A leucine near the end of a helix lies at the centre of this site, on a DUF3883 domain-containing protein. The binder is an antibody Fv with a heavy chain (HC) and a light chain (LC). Every structure and binding outcome here is a computer prediction, not a measurement.

Target: MIESKAIEFVAKYYQNLGYSVIDRQKDNVGYDLLVENSIEKLHIEVKGTSGPDRRFFLSRNERRKSEEIPEWRLALVSSALSKPRMKIYTASEMERAFSFDAKCWECTENNQDTSL

Starting design: VH: DVQLQESGPSLVKPSQTLSLTCSVTGDSITYDAWSWIRKFPGNRLEYMGYVQIDGRTAYNPSLKSRISITRDTSKNQYYLDLNSVTTEDTATYYCANSPHEYWGQGTLVTVSA VL: DIVLTQSPATLSVTPGNSVSLSCRASQSVGDNLHWYQQKSHESPRLLIKYISQRESGIPSRFRGRGRGTRFRLSINSVETEDFGMYFCQQGQKGIFTFGGGTKLEIK

Predicted complex (target, then binder):
């Protein structure tokens, strides 16, 4: 609900500015929206919150894509279910604007002999 | 109740720069995109350009060499600069948000010697 | 550049009658076509977005239709408050353009 409302809000913002907007959520391409006008083509990752706080979870893969794709943008929608507010960040702006705290580890057994 | 108000000179001489301010009250300009539109004598409308939430701009190609749209988020204002004006730039200038829900009242700028 | 051609340039009508205003695009604008009203001494007002979606507070007598390159704004039973200028606007890729306008005036 929060995520879908946030994506709808971001899509409308770009549509109102004359971008073509393609929803890529179901295409397993690793970003939510593709937006394009005559000047640029952007890969938008959308994060939504129910309150005014600008805090979100970013998966390892999402962070990796932010580092690999210059056209990557974060659209952060606060208060997504009430009076939504949006901020848009490049990867470098996101790195400067937020503190990143690790929240989980992926644990994989080694391929080598694990006799213990 | 977002309100927009244009301000600036009503008379500008040819070859000078036309500079206008849009003052926004009732909400922060950081939450929307903001545009300039003008209406010429004879009722023709021209979309001039906009500045986005992230500060990126887009301009009408016919104006691209002469136009600059900027903002000052600390003053909650955004601006139009139009260089090298001629009498053909005489128009009523409007500021508006991107979905054009809110408009200023408009300000007539006359370009004359 | 996409050119929007509005016709007629002026439309004279007796209140109570219905009118249809035309907007033709030089190339397809998809559904990215919008209508504005501007009354004397007022700022433009968005009436209809994306061909047929009326803005909040716009009377149901205003209806938009069309597709691709051909669009119309209908006003059923014109009221005296409806007189003024009407503009179509497209937002397909890049900077928006307006049509030349139709002046709706009392007959």
């Amino acid at each position: 609900m929060i995520e879908s409302k946030a994506i709808e809000f971001v899509a409308k913002y770009y549509q109102n500015l004359g971008y073509s907007v393609i929803d890529r959520q179901k295409d397993n391409v690793g970003y939510d929206l593709l937006v394009e006008n005559s000047i640029e083509k952007l890969h938008i990752e959308v994060k939504g919150t129910s309150g005014p706080d600008r805090r979100f979870f970013l998966s390892r893969n999402e962070r990796r894509k932010s580092e690999e794709i210059p056209e990557w943008r974060l659209a952060l929608v606060s208060s997504a279910l009430s009076k939504p507010r949006m901020k848009i960040y490049t990867a470098s702006e996101m790195e400067r604007a937020f503190s990143f705290d690790a929240k989980c580890w992926e644990c994989t057994e080694n391929n080598q002999d694990t006799s213990l | 109740d977002v309100q927009l108000q244009e301000s600036g000179p009503s008379l500008v001489k040819p070859s000078q720069t036309l500079s206008l301010t849009c003052s926004v009250t009732g909400d922060s300009i950081t939450y929307d995109a903001w545009s300039w539109i003008r209406k010429f004598p004879g009722n023709r409308l021209e979309y001039m350009g906009y500045v986005q939430i992230d500060g990126r701009t887009a301009y009408n190609p016919s104006l691209k060499s002469r136009i600059s749209i900027t903002r000052d988020t600390s003053k909650n204002q955004y601006y139009l600069d139009l260089n090298s004006v001629t009498t053909e730039d005489t128009a009523t200038y409007y500021c508006a948000n991107s979905p054009h829900e809110y408009w200023g009242q408009g300000t007539l700028v006359t370009v004359s010697a | 550049d996409i050119v929007l051609t509005q016709s007629p340039a002026t439309l004279s009508v007796t209140p109570g009658n219905s009118v249809s205003l035309s907007c033709r695009a030089s190339q397809s604008v998809g559904d990215n076509l919008h209508w504005y009203q501007q009354k004397s001494h007022e700022s433009p007002r968005l009436l209809i977005k994306y061909i047929s979606q009326r803005e909040s507070g716009i009377p149901s007598r205003f209806r938009g239709r069309g597709r691709g390159t051909r669009f119309r704004l209908s006003i059923n039973s014109v009221e005296t408050e409806d007189f003024g200028m009407y503009f179509c606007q497209q937002g397909q890729k890049g900077i928006f353009t307006f049509g030349g306008g139709t002046k709706l005036e009392i007959k």

Numbering runs sequentially along each chain, without an antibody numbering scheme. Binder residues carry HC or LC, and unlabelled residues belong to the target.

At the start, that leucine, L17, is surrounded by HC A33, HC Y50, HC Q52 and LC F96. HC I53 rests against Y13 and M86, while LC Y50 hydrogen-bonds to Q15 and N16. Salt bridges join HC D27 to R85 and HC R56 to E40. Each step edits the running best, initially this design, and is compared with it.

## Step 1: HC 30 and 31

Q: What is the expected binding outcome of T to S at HC position 30 with Y to L at HC 31?

A: Probably much diminished binding. In CDR-H1, HC T30 only grazes M86, while HC Y31 lies against R85. The variant has no reliable placement, so its contacts are unknown. Losing an aromatic face beside arginine may matter, but neither edit is tested alone.

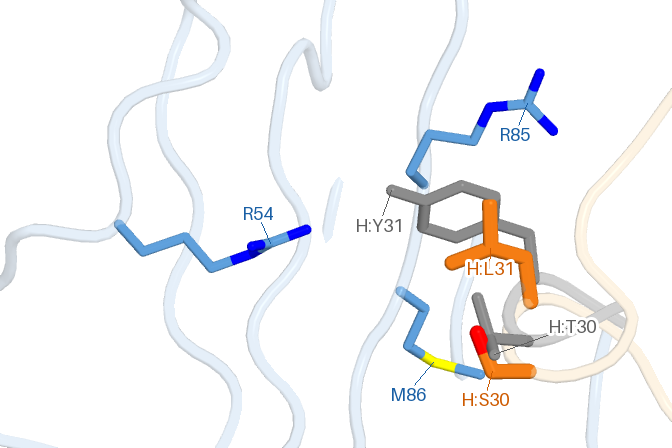
HC Y31L and T30S near R54, R85 and M86, with old side chains gray, new ones orange and target residues blue. Dashes in these pictures mark polar contacts in a single prediction; the discussion ignores those that don't recur across predictions.

## Step 2: HC 53 and LC 91

Q: Would I to L at HC position 53 with G to E at LC 91 help or hurt the interaction?

A: Help, by prediction. In CDR-H2, HC L53 keeps the backbone hydrogen bond to Y13 and the packing on Y13 and M86, and also reaches I88. Leucine branches farther from the backbone, which may suit this hydrophobic patch. In CDR-L3, LC E91 turns a faint touch on G18 into packing. LC K93 gains backbone bonds to S38, though HC Y50 loses its bond to L17. Both edits enter the running best.

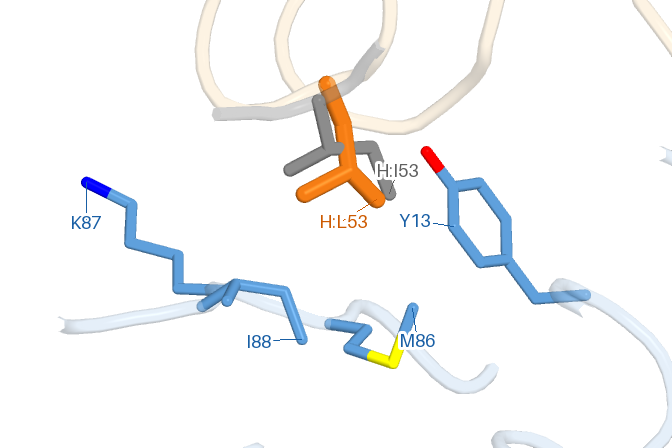
HC I53L beside Y13, M86 and I88.

## Step 3: HC 50, 56 and 98

Q: Briefly: Y to S at HC position 50, R to D at HC 56, S to M at HC 98, and predicted binding?

A: They impair it severely, leaving no trustworthy pose. HC Y50 normally covers L17, HC R56 pairs with E40, and HC S98 brushes N16 and L17. Removing a ring and facing E40 with another acid are both plausible causes.

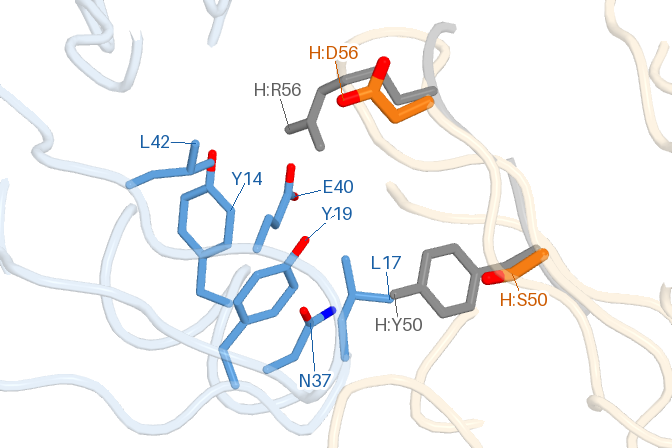
HC R56D and Y50S, overlaid on the earlier pose, near L17, Y19 and E40.

## Step 4: HC 31 and 52

Q: Do Y to F at HC position 31 and Q to L at HC 52 reduce predicted binding?

A: Yes, sharply, and the complex becomes uncertain. Phenylalanine keeps the ring that meets R85 but drops the hydroxyl. Leucine cannot make the hydrogen bonds that HC Q52 offers Y13 and Y19. The edge of the L17 patch may need a polar partner.

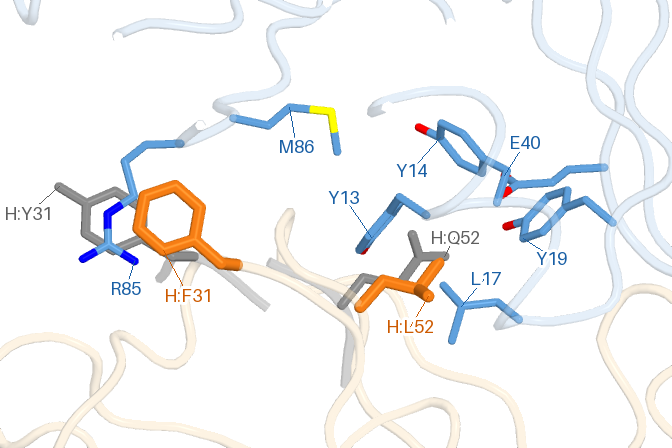
HC Q52L and Y31F, overlaid on the earlier pose, near Y13, Y19 and R85.

## Step 5: LC 91 and 95

Q: What is the expected binding outcome of E to S at LC position 91 with I to L at LC 95?

A: Probably diminished binding. The shorter LC S91 hardly reaches G18, and LC L95 gives up the isoleucine's packing on S38. LC K93 also loses its backbone bonds to G18 and S38. Despite gains elsewhere, CDR-L3 seems to sit less snugly.

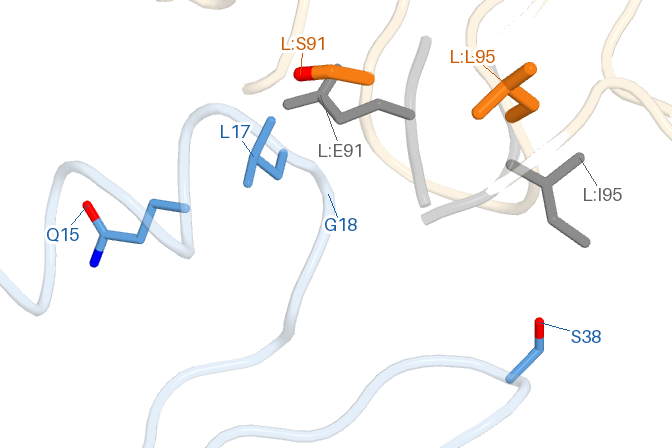
LC E91S and I95L near G18 and S38.

## Step 6: HC 27 and 50, LC 95

Q: Would D to N at HC position 27, Y to Q at HC 50 and I to P at LC 95 help or hurt?

A: Hurt, and badly, the prediction says. No dependable pose emerges. The edits remove the charge paired with R85, the ring against L17 and the side chain resting on S38. Proline also constrains the loop, so the cause could lie in several places.

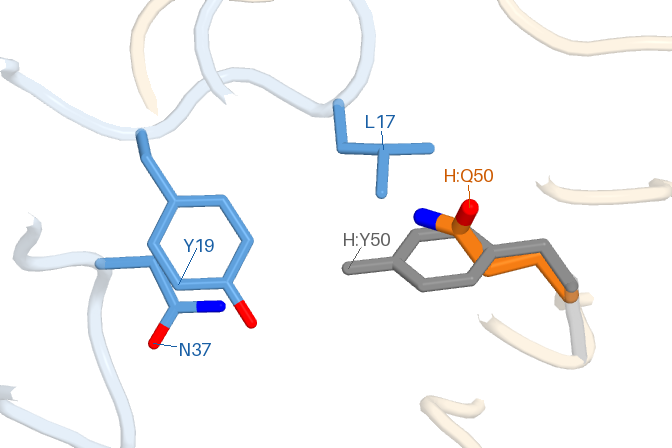
HC Y50Q, overlaid on the earlier pose, near L17, Y19 and N37.

## Step 7: HC 98 and LC 91

Q: Briefly: S to I at HC position 98, E to N at LC 91, and predicted binding?

A: They improve it. In CDR-H3, HC I98 packs against N16 and L17, which serine only skims. LC N91 stays against G18 and adds a hydrogen bond to the N16 backbone. An amide can donate to the free carbonyls at a helix end, which a carboxylate cannot. HC P99 and LC Y50 also gain contacts with this helix, while HC A33 eases off L17. Both edits join the running best.

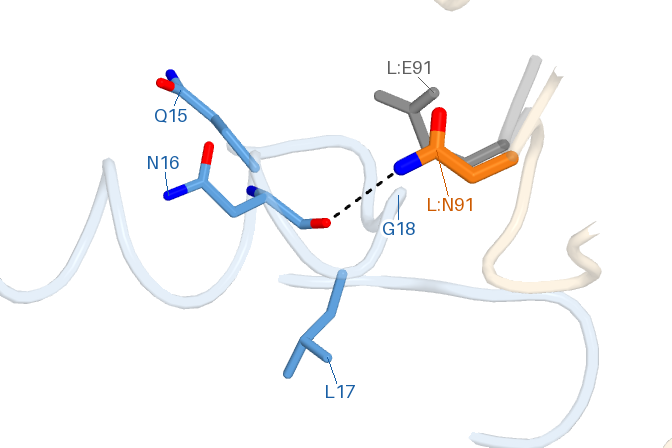
LC E91N beside N16, L17 and G18.

## Step 8: HC 53 and LC 50

Q: Do L to M at HC position 53 and Y to N at LC 50 reduce predicted binding?

A: Yes, they reduce it. HC M53 retains all of leucine's contacts. In CDR-L2, however, LC N50 loses the tyrosine's hydrogen bonds to Q15 and N16, probably because it is too short. That looks the likelier cause, although HC P99 and LC K93 lose contacts too.

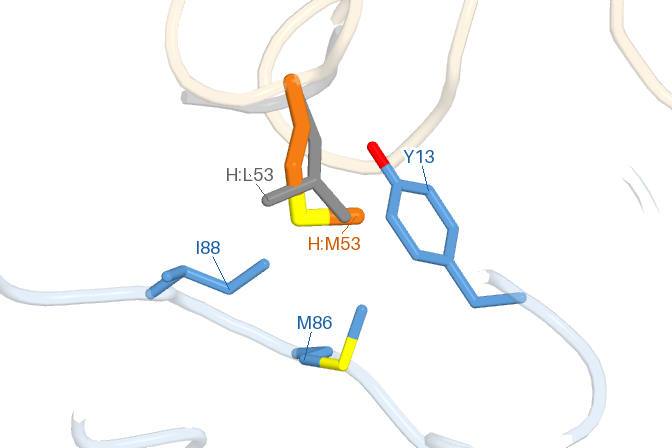
HC L53M against Y13, M86 and I88.

## Step 9: HC 98, LC 91 and 96

Q: What is the expected binding outcome of I to V at HC position 98, N to L at LC 91 and F to M at LC 96?

A: Probably diminished binding. HC V98 still meets N16 and L17. LC L91 packs on L17 and G18 but cannot bond to the N16 backbone, and LC M96 loses the ring's contact with L17. New hydrophobic contact apparently fails to repay these losses.

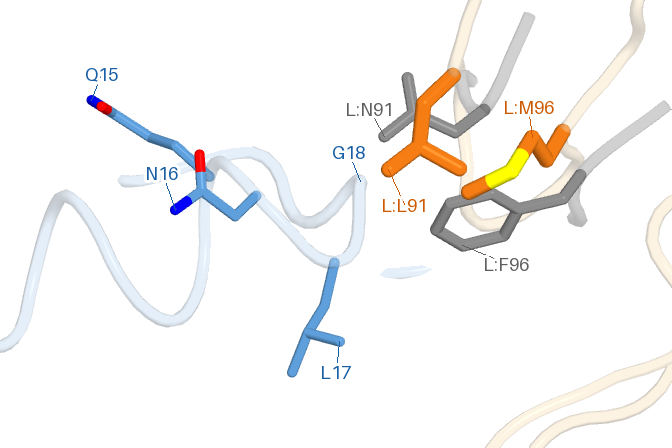
LC N91L and F96M around N16, L17 and G18.

## Step 10: HC 53 and LC 93

Q: Would L to I at HC position 53 with K to N at LC 93 help or hurt?

A: Neither, really, as modelled. HC I53 lets go of I88. LC N93 loses lysine's packing on N37 but keeps the bonds to G18 and S38, which use its backbone and so can survive a side-chain swap. The running best stays unchanged.

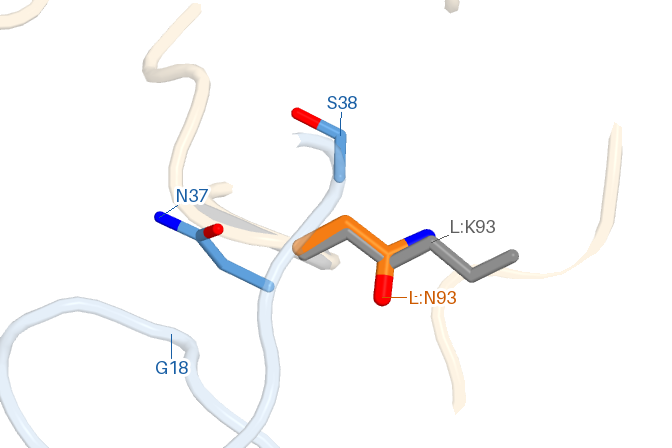
LC K93N beside G18, N37 and S38.

## Step 11: HC 31 and 33, LC 96

Q: Briefly: Y to R at HC position 31, A to R at HC 33, F to L at LC 96, and predicted binding?

A: They impair it greatly, and the binder finds no convincing position. HC R31 would bring positive charge toward R85. HC R33 would crowd Y13 and L17, where alanine just fits, and LC L96 removes a ring from L17. Any of these could contribute.

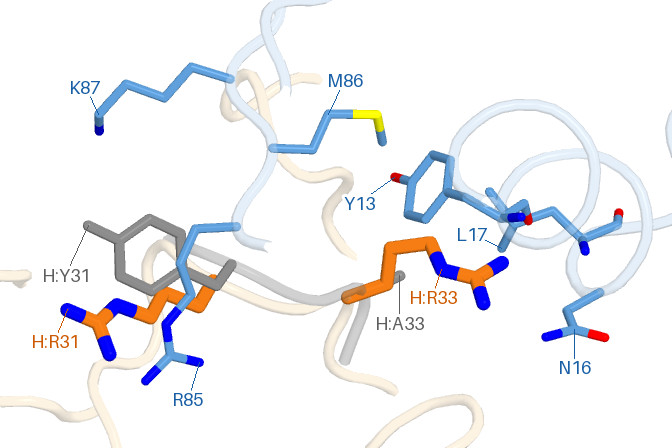
HC A33R and Y31R, overlaid on the earlier pose, near Y13, L17 and R85.

## Step 12: HC 30, LC 93 and 94

Q: Do T to E at HC position 30, K to N at LC 93 and G to V at LC 94 reduce predicted binding?

A: No, they increase it. HC E30 replaces a glancing contact with M86 by a salt bridge to K87. LC N93 keeps its backbone bond to G18 and hydrogen-bonds to both the backbone and side chain of S38. LC V94 trades glycine's backbone bond to G18 for packing on N37 and I39.

Nearby, HC D27 gains K83 as a partner and HC Y31 bonds to R54. An extra acid plausibly suits this basic patch, but the gain cannot be assigned to one edit. All three enter the running best.

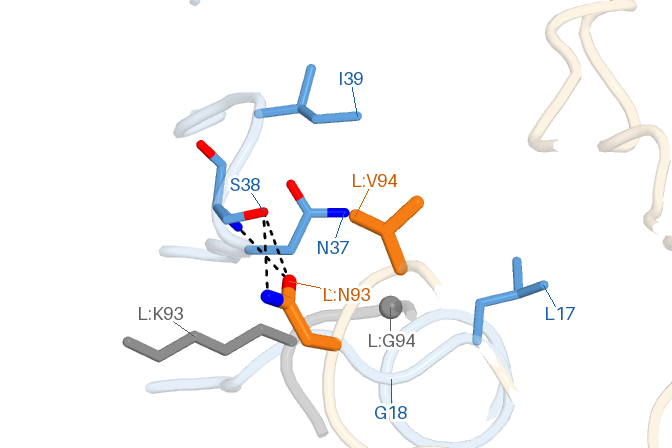
LC K93N and G94V along G18, N37, S38 and I39.

## Step 13: HC 27, 28 and 53

Q: What is the expected binding outcome of D to M at HC position 27, S to P at HC 28 and L to I at HC 53?

A: Probably diminished binding. HC M27 forfeits the salt bridges to K83 and R85, and HC I53 again misses I88. HC P28, like serine, scarcely meets R85. Lost charge or a stiffer CDR-H1 may matter more than the isoleucine, which appears in the neutral step 10.

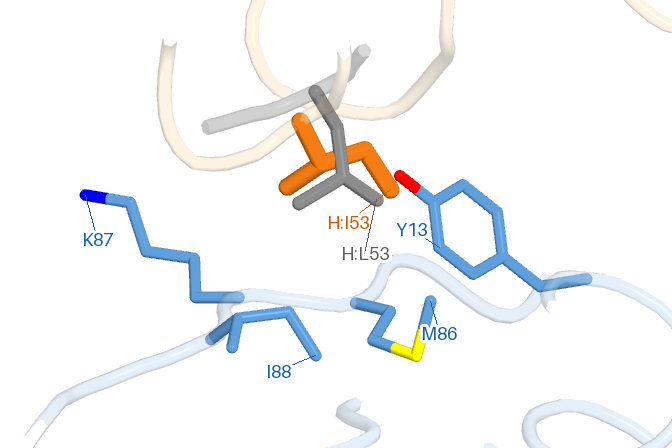
HC L53I near Y13, M86 and I88.

## Step 14: HC 52, LC 50 and 96

Q: Would Q to D at HC position 52, Y to R at LC 50 and F to Y at LC 96 help or hurt?

A: Hurt, by prediction. The shorter HC D52 loses both L17 and the hydrogen bond to Y19. LC R50 still lies against Q15 but drops the bond to N16. LC Y96 keeps its packing and adds a bond to the L17 backbone, which seems too little to compensate.

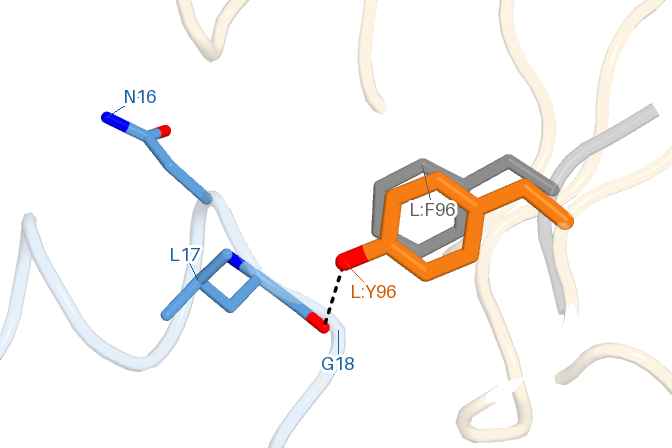
LC F96Y beside N16, L17 and G18.

## Step 15: HC 53, LC 50 and 94

Q: Briefly: L to P at HC position 53, Y to D at LC 50, V to A at LC 94, and predicted binding?

A: They impair it heavily. HC P53, which has no backbone NH, loses the bond to Y13 and the hydrophobic packing. LC D50 exchanges Q15 and N16 for a salt bridge to K12. LC A94 keeps N37 but falls short of I39. One new ion pair apparently cannot offset losses across three loops.

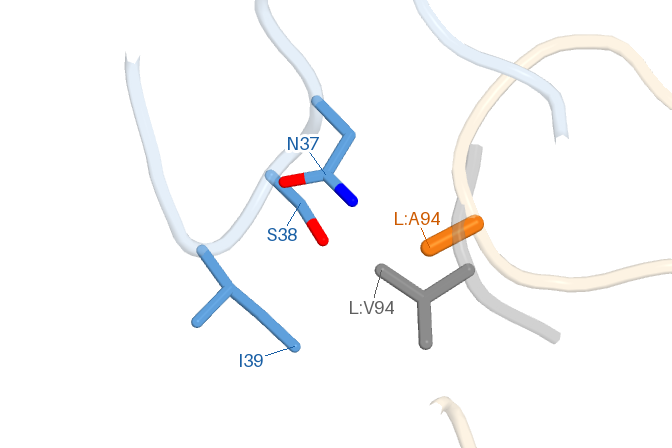
LC V94A near N37, S38 and I39.

## Step 16: HC 28, 33 and 56

Q: Do S to Y at HC position 28, A to I at HC 33 and R to H at HC 56 reduce predicted binding?

A: Yes, by a wide margin. HC Y28 remains marginal to R85. HC H56, shorter and mostly neutral, loses the salt bridge to E40. HC I33 adds Y13 to its L17 contact, but HC Q52 loses Y19 and HC I98 loses L17, suggesting that the bulk displaces its neighbours.

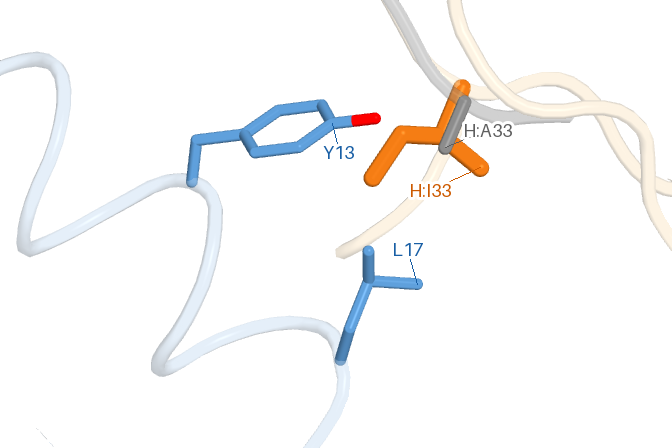
HC A33I against Y13 and L17.

## Step 17: HC 27 and 56

Q: What is the expected binding outcome of D to E at HC position 27 with R to K at HC 56?

A: Probably unchanged binding. HC K56 preserves the salt bridge to E40 and packs against it. HC E27 keeps its charge but loses the bridges to K83 and R85, so those particular pairings may be dispensable. Neither edit is carried forward.

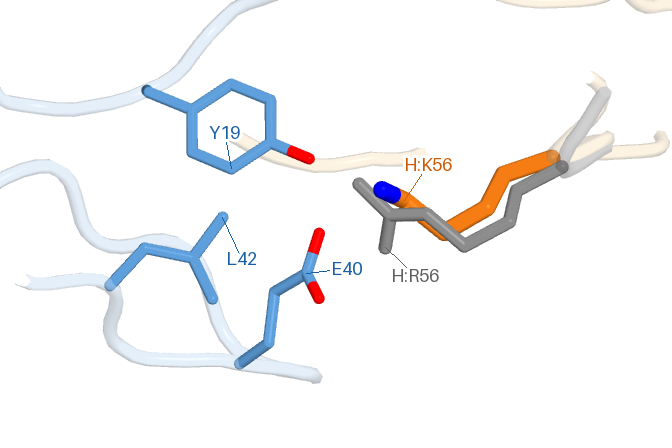
HC R56K near Y19, E40 and L42.

## Step 18: HC 50 and 99

Q: Would Y to E at HC position 50 with P to H at HC 99 help or hurt?

A: Hurt severely, as modelled, with no credible pose. Glutamate would put a charge where tyrosine covers L17. Histidine replaces the compact proline against N16 and may reshape CDR-H3. Their shares cannot be separated.

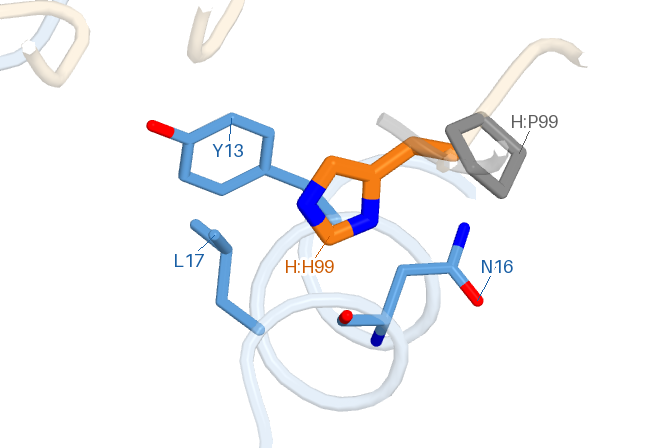
HC P99H, overlaid on the earlier pose, near Y13, N16 and L17.

## The resulting design

The overall best comes from step 12. It carries HC E30, L53 and I98, with LC N91, N93 and V94. It is predicted to bind far better than the start, with a confidently modelled interface.

Final design: VH: DVQLQESGPSLVKPSQTLSLTCSVTGDSIEYDAWSWIRKFPGNRLEYMGYVQLDGRTAYNPSLKSRISITRDTSKNQYYLDLNSVTTEDTATYYCANIPHEYWGQGTLVTVSA VL: DIVLTQSPATLSVTPGNSVSLSCRASQSVGDNLHWYQQKSHESPRLLIKYISQRESGIPSRFRGRGRGTRFRLSINSVETEDFGMYFCQQNQNVIFTFGGGTKLEIK

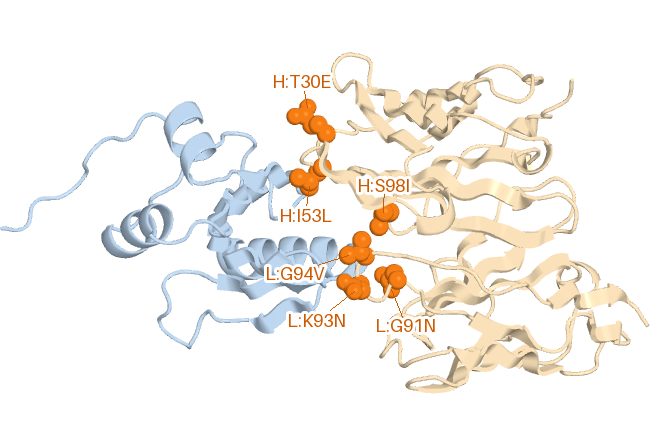
The whole final complex, with the target pale blue, the binder pale orange and side chains that differ from the start as orange spheres.

## What this target wants

The predictions favor a close, largely hydrophobic enclosure for L17: rings at HC 50 and LC 96, isoleucine at HC 98 and a small residue at HC 33. Around it they favor hydrogen-bond partners, with HC Q52 for Y19, LC Y50 for N16 and LC N91 for the N16 backbone.

The Y13, M86 and I88 patch suits a hydrophobic residue such as leucine at HC 53. The stretch from N37 to I39 suits hydrogen bonds from LC 93 and valine at LC 94. Charges are best matched, with arginine or lysine at HC 56 facing E40, and acids at HC 27 and 30 flanking the basic patch alongside HC Y31.

The predictions disfavor bulk at HC 33, proline at HC 53, loss of positive charge at HC 56, and replacing HC Y31, HC Q52 or either chain's Y50. Every step combines edits, so these preferences are inferences about individual positions.